Refining an antibody Fv against the CBM20 domain of a GPCPD1 homolog

The target was the CBM20 domain of putative glycerophosphocholine phosphodiesterase GPCPD1 homolog 1 from Caenorhabditis elegans. Its site combined strands rich in hydrophobic side chains with loops bearing charges of both signs.

Target sequence: MDQDYKAHFKVFCSEVREWEKIHVVGSLPVLGEWNPRKSFPLTKSTDEENTFHAIVSVPSSIKEFNFRYIRVMYLDPSENNTSEPIMVLSKWETFNNARTCLIGVESQDGVARKNITDQFGS

Starting Fv: VH: QVQLVQSGAEVKKPGASVKVSCKGSGYNFRYHIMHWVRQAPGQRLEWIGEINPSKGSAYYNQKFKGRVTLTVDISASTAYMELSSLRSEDTAVYYCARAALLRSGRQVIDVWGQGTLVTVSS VL: DVVMTQSPLSLPVTPGEPASISCRSSQSLLQFDGYTDLNWYLQKPGQSPQLLIYGASNRASGVPDRFSGSGSGTDFTLKISRVEAEDVGVYYCMQFFEDPYTFGQGTKVEIK

Antibody residues carry the prefix H: (heavy) or L: (light), target residues carry none, and numbering is sequential along each chain. Initially, the heavy chain covered Trp19, Met73 to Pro77, Val88 and Leu89, the light chain lay around Lys91 and Trp92, and both formed salt bridges with Arg17. Nothing was measured: the structures were predicted, and each outcome came from comparing their computed interface scores. Each candidate was made from, and judged against, the best design so far, called the current lead.

1. With H:Tyr31Asn and H:Asn52Phe, the candidate was predicted to bind better and became the current lead. H:Asn31 exchanged tyrosine's contacts with Pro77 and Ile86 for contact with Leu75 and a hydrogen bond to the Asp76 backbone. H:Phe52 gave up a bond to the Tyr74 backbone but lay against Trp19, Met73 and Leu75, a hydrophobic patch that plausibly suited its ring. Either replacement could have supplied the gain.

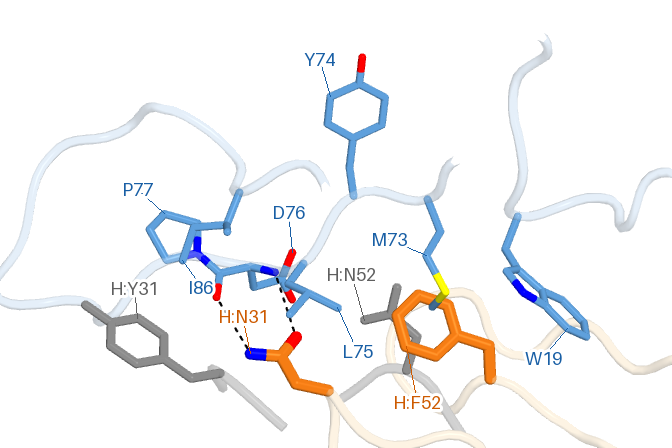
H:Asn52Phe and H:Tyr31Asn near Trp19, Met73, Leu75 and Asp76, with old side chains gray, new ones orange and target residues blue. Here and below, any dashes link polar atoms that lie close in one sampled model; the text counts only contacts that most of the models share.

2. H:Glu50His with L:Phe32Thr was predicted to bind worse. The pose shifted, and histidine kept neither the Arg17 salt bridge nor the Trp19 contact. Threonine hydrogen-bonded to Arg68 but no longer reached Ala98. The lost charge pair may have contributed to the decline.

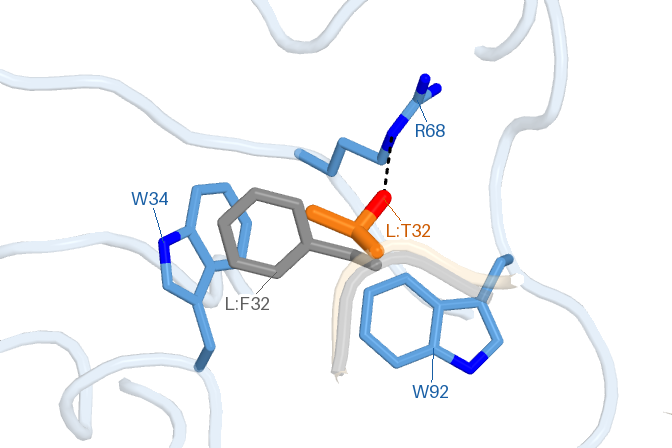
L:Phe32Thr near Trp34, Arg68 and Trp92, with the old binder overlaid on the new pose.

3. H:Asn31Arg with H:Gly105Ile was slightly superior by the score and was carried forward. Arginine preserved the bond to the Asp76 backbone but left Leu75. Glycine had grazed Val88 and Leu89, whereas isoleucine found no lasting partner. These contacts did not explain the gain.

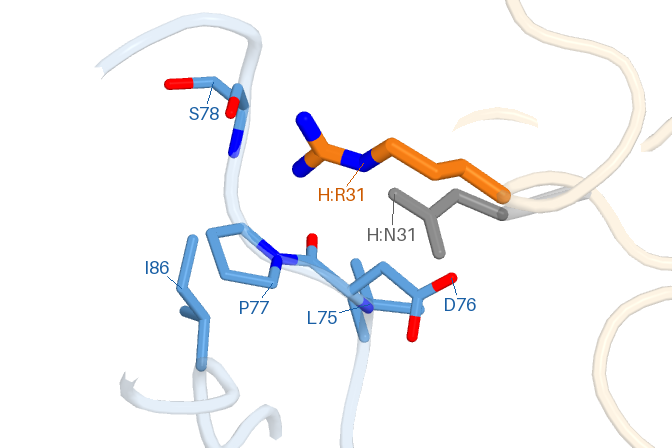
H:Asn31Arg beside Leu75, Asp76 and Pro77.

4. Combining L:Phe32Ala with L:Glu98Asp gave a candidate predicted to bind far more weakly. Aspartate formed a salt bridge with Lys91, but alanine lost the ring's contacts with Arg68 and Ala98. The pose shifted and H:Ile33 left Trp19 and Met73, suggesting a cost spread across both chains.

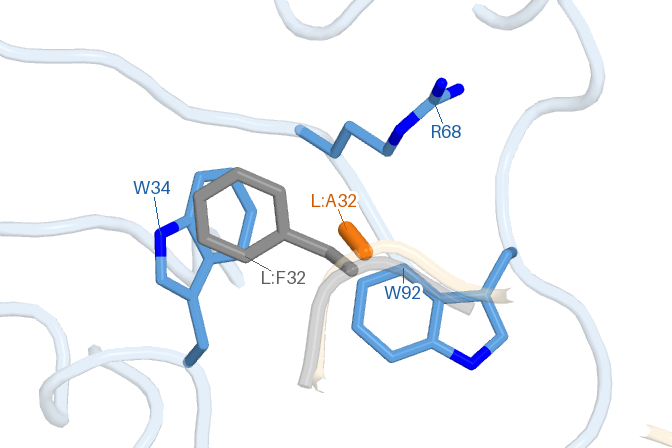
L:Phe32Ala near Trp34, Arg68 and Trp92, with the old binder overlaid on the new pose.

5. H:Arg31Gly, H:Phe52Leu, H:Ser57Ala and H:Gln107Leu together left predicted binding about the same, so the current lead stayed. Glycine lost the Asp76 hydrogen bond, and H:Leu52 reached only Trp19. H:Ala57 traded a bond to Glu18 for contact with Trp19, while H:Leu107 met Val88. The new nonpolar contacts may have offset the losses.

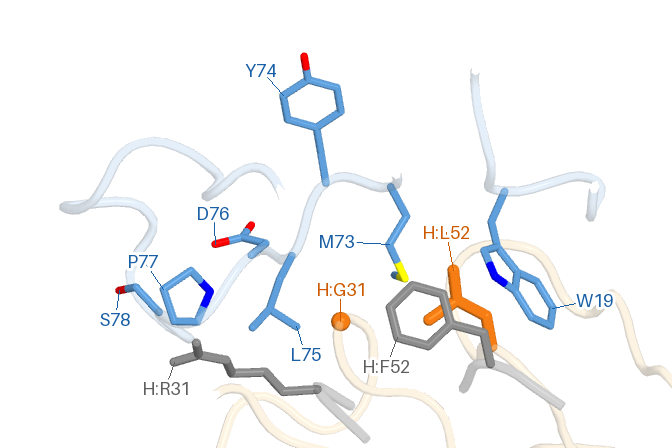
H:Phe52Leu and H:Arg31Gly near Trp19, Met73, Leu75 and Asp76.

6. The pair H:Arg106Leu and L:Phe97Leu was inferior by the score. H:Leu106 lost arginine's faint contacts with Leu89 and Trp92. L:Leu97 merely brushed Lys91, whereas phenylalanine had rested against Thr94, so a broad ring may fit better there. L:Tyr101 also lost its hydrogen bond to Arg17.

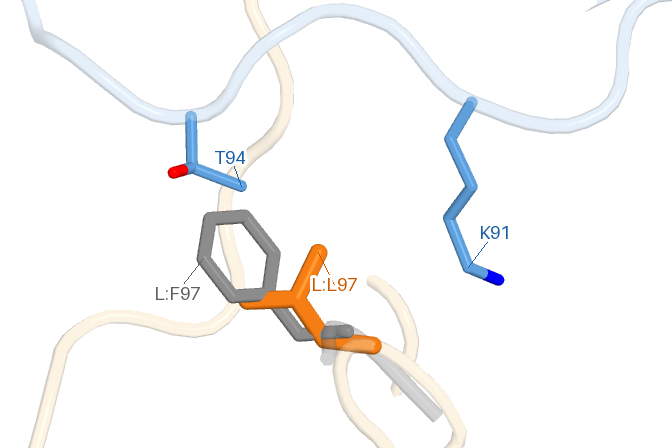
L:Phe97Leu beside Lys91 and Thr94.

7. H:Arg106Trp with L:Glu98His was predicted to bind slightly worse. Despite its size, tryptophan made no stable contact. Histidine settled against Thr94, but both L:Gln31 and L:Asp33 lost their hydrogen bonds to Trp92, which perhaps outweighed that gain.

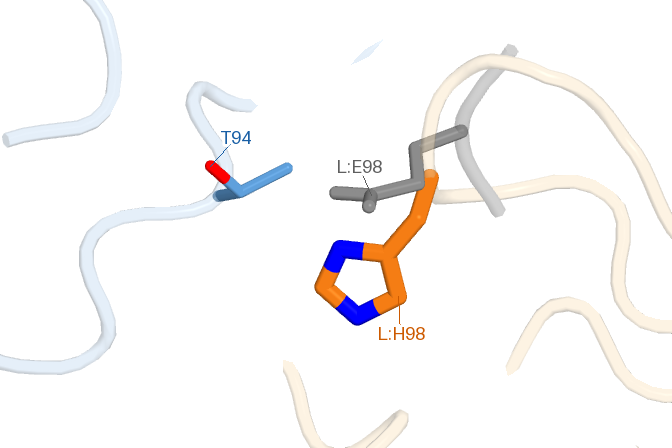
L:Glu98His beside Thr94.

8. A candidate carrying H:Arg31Asn, H:Ser104Thr, H:Ile105Met and H:Gln107Leu was predicted to bind slightly more tightly and became the current lead. H:Asn31 recovered Leu75, and H:Leu107 met Val88. Unlike the preceding isoleucine, H:Met105 lay against Arg37, Met87 and Leu89 and made a backbone-to-backbone hydrogen bond with Leu89. H:Thr104, like serine, had no steady partner. Better coverage of the hydrophobic strands probably helped, although no replacement was tested alone.

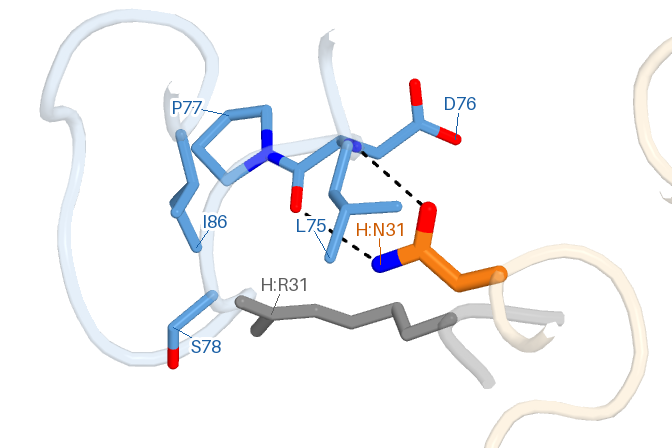
H:Arg31Asn beside Leu75, Asp76 and Pro77.

9. With H:Asn31Tyr and H:Ser57Lys, the Fv was predicted to bind more weakly. Tyrosine hydrogen-bonded to Asp76 but no longer to its backbone, and it left Leu75. The neighbouring H:Arg30 lost its Asp76 salt bridge, suggesting that the ring fitted poorly. Lysine surrendered serine's hydrogen bond to Glu18 without forming a salt bridge in return.

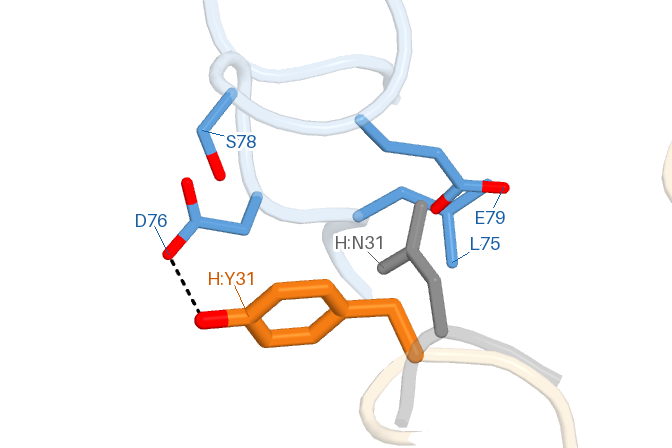
H:Asn31Tyr near Leu75, Asp76 and Glu79.

10. H:Ser54Lys with L:Phe32Ala was slightly superior by the score, and both replacements entered the current lead. Lysine formed a salt bridge with Asp76, which serine had scarcely reached. Alanine retained Arg68 and Trp92 but released Trp34 and Ala98. It had also appeared in candidate 4, so that large loss evidently depended on the other replacement or the surrounding sequence.

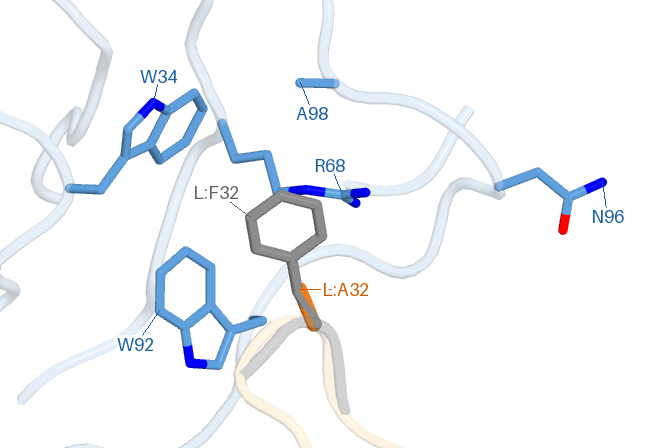
L:Phe32Ala near Trp34, Arg68, Trp92 and Ala98.

11. The set H:Lys54Ser, H:Ser57Ala, L:Ala32Phe and L:Phe97Tyr was about equal by the score and was not kept. Lysine's salt bridge and the H:Ser57 bond to Glu18 disappeared, while H:Ala57 touched Glu18 and Trp19, and L:Phe32 regained Trp34 and Ala98. L:Tyr97 reproduced phenylalanine's contacts. Added packing may have balanced the lost polar interactions.

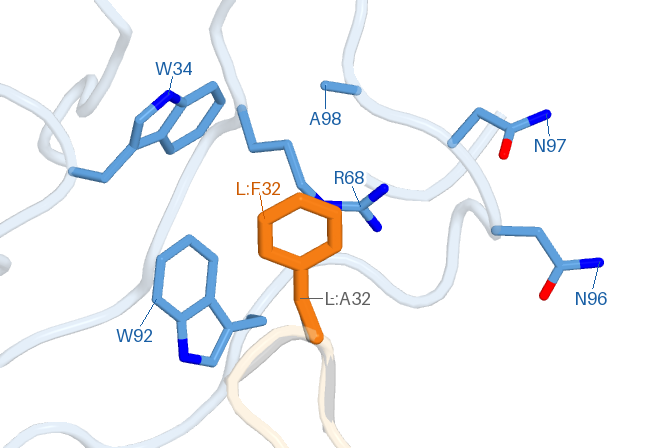
L:Ala32Phe near Trp34, Arg68, Trp92 and Ala98.

12. L:Ala32Asp with L:Asp33Ser was predicted to bind worse. Moving the acid one position created a salt bridge with Arg68, but serine did not keep the hydrogen bond to Trp92. The L:Phe97 backbone also lost its bond to Lys91. The new charge pair apparently could not compensate.

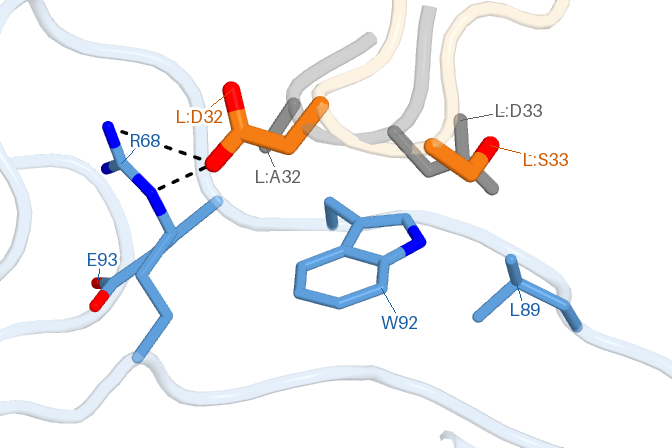
L:Ala32Asp and L:Asp33Ser near Arg68, Leu89 and Trp92.

13. Introducing H:Asn31Trp and H:Met105Ile made the candidate inferior by the score. Tryptophan spread across Tyr74 to Pro77 without bonding to the Asp76 backbone, and both H:Arg30 and H:Lys54 lost their Asp76 salt bridges. Isoleucine kept the Leu89 bond but exchanged Met87 for Pro36. Disruption around Asp76 was a likely cost.

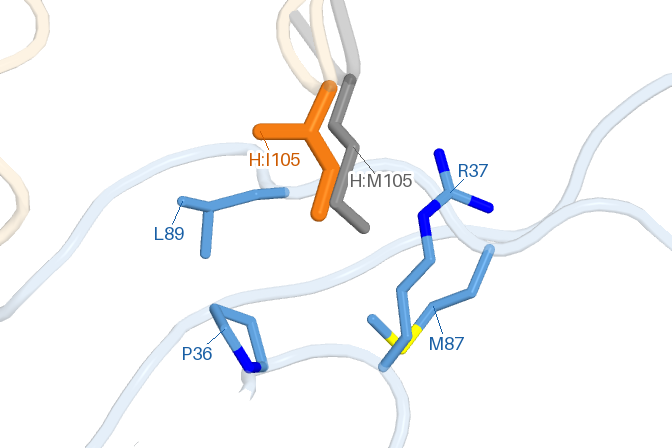
H:Met105Ile among Pro36, Arg37, Met87 and Leu89.

14. H:Lys54Glu with L:Ala32Phe was predicted to bind about as well as the current lead, which was retained. Glutamate, carrying the same charge as Asp76, lost contact with it, and the H:Arg30 salt bridge also broke. Phenylalanine's wider footprint, with new H:Asn28 bonds to Ser78 and Glu79, may have made up the difference.

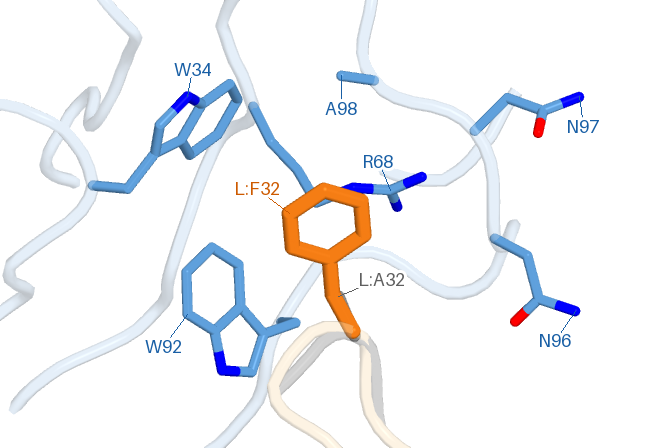
L:Ala32Phe beside Trp34, Arg68, Trp92 and Asn96.

15. Together, H:Asn31Tyr, H:Phe52Leu, H:Met105Leu and L:Asp33Gly gave a candidate predicted to bind far worse. Tyrosine again forfeited the bond to the Asp76 backbone, and H:Leu52 missed Met73 and Leu75. H:Leu105 kept its backbone bond but rested only against Pro36, while glycine all but left Trp92. Losses at several parts of the site probably accumulated.

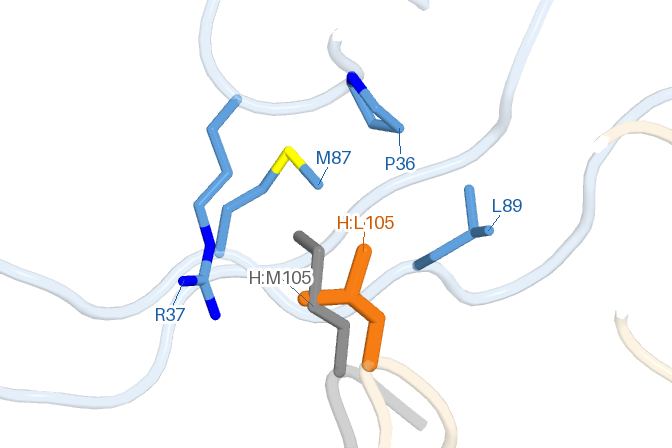
H:Met105Leu among Pro36, Arg37, Met87 and Leu89.

16. After H:Lys55Arg and H:Leu107Lys, predicted binding was essentially unchanged, and neither was adopted. Arginine added a salt bridge with Glu18. Lysine kept Val88, reached Met73 and hydrogen-bonded to Ser90. The cost of stripping water from charged groups may have cancelled these additions.

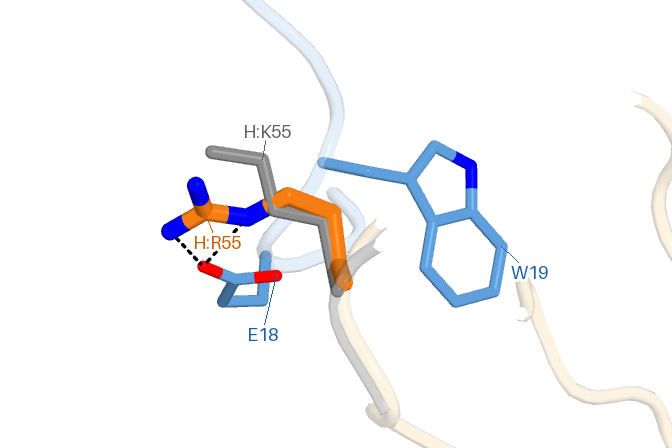
H:Lys55Arg beside Glu18 and Trp19.

17. H:Val108Ser with L:Phe97Tyr was roughly level by the score, leaving the current lead in place. Neither valine nor serine engaged the target steadily, although H:Leu101 lost Leu75. Tyrosine preserved the contacts with Lys91 and Thr94, again suggesting that either ring was acceptable.

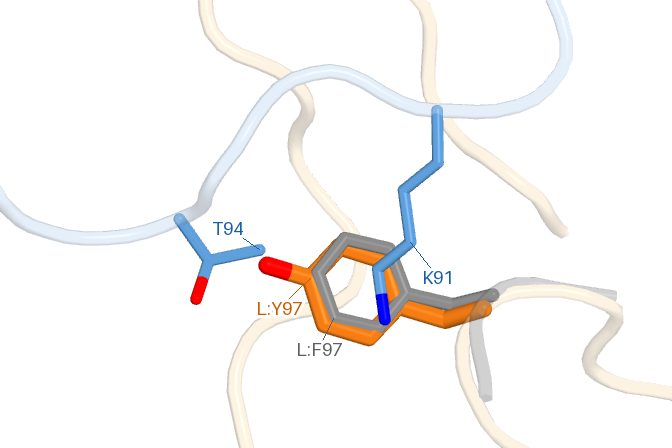
L:Phe97Tyr beside Lys91 and Thr94.

Candidate 10 was the best overall, had a confidently modelled interface, and was predicted to bind far better than the starting Fv. It carried H:Tyr31Asn, H:Asn52Phe, H:Ser54Lys, H:Ser104Thr, H:Gly105Met, H:Gln107Leu and L:Phe32Ala.

Final Fv: VH: QVQLVQSGAEVKKPGASVKVSCKGSGYNFRNHIMHWVRQAPGQRLEWIGEIFPKKGSAYYNQKFKGRVTLTVDISASTAYMELSSLRSEDTAVYYCARAALLRTMRLVIDVWGQGTLVTVSS VL: DVVMTQSPLSLPVTPGEPASISCRSSQSLLQADGYTDLNWYLQKPGQSPQLLIYGASNRASGVPDRFSGSGSGTDFTLKISRVEAEDVGVYYCMQFFEDPYTFGQGTKVEIK

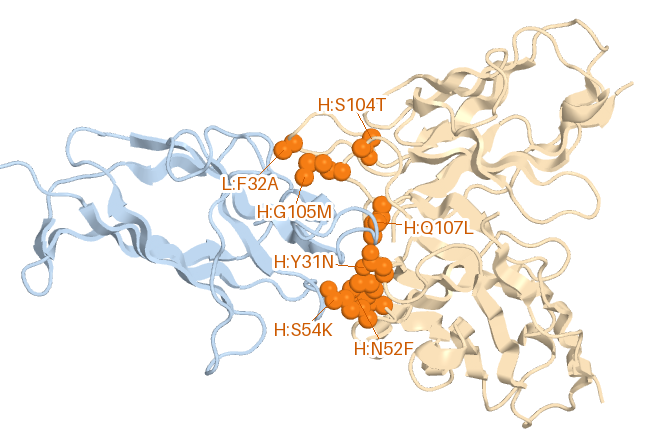
The whole final complex, with the target pale blue, the binder pale orange and side chains that differ from the start as orange spheres.

Because replacements always came in groups, preferences at single positions remained inferences. The predictions favored hydrophobic side chains over the strands: H:Phe52 and H:Ile33 at the patch around Trp19 and Met73, H:Leu101 and H:Leu107 at Val88, and flexible H:Met105 along Met87 and Leu89. At Asp76 they favored a non-aromatic hydrogen-bond donor such as H:Asn31, supported by positive H:Arg30 and H:Lys54. Acidic H:Glu50 and L:Asp99 paired with Arg17, polar L:Gln31 and L:Asp33 held Trp92, and an aromatic ring at L:97 covered Lys91 and Thr94. Either alanine or phenylalanine could serve at L:32, depending on context.

The predictions disfavored candidates that put an aromatic ring at H:31, removed the acid at H:50 or L:33, or exchanged H:Met105 or H:Arg106 for the hydrophobic alternatives tried. Nor did they reward a new salt bridge that came with the loss of established hydrogen bonds or a shifted pose.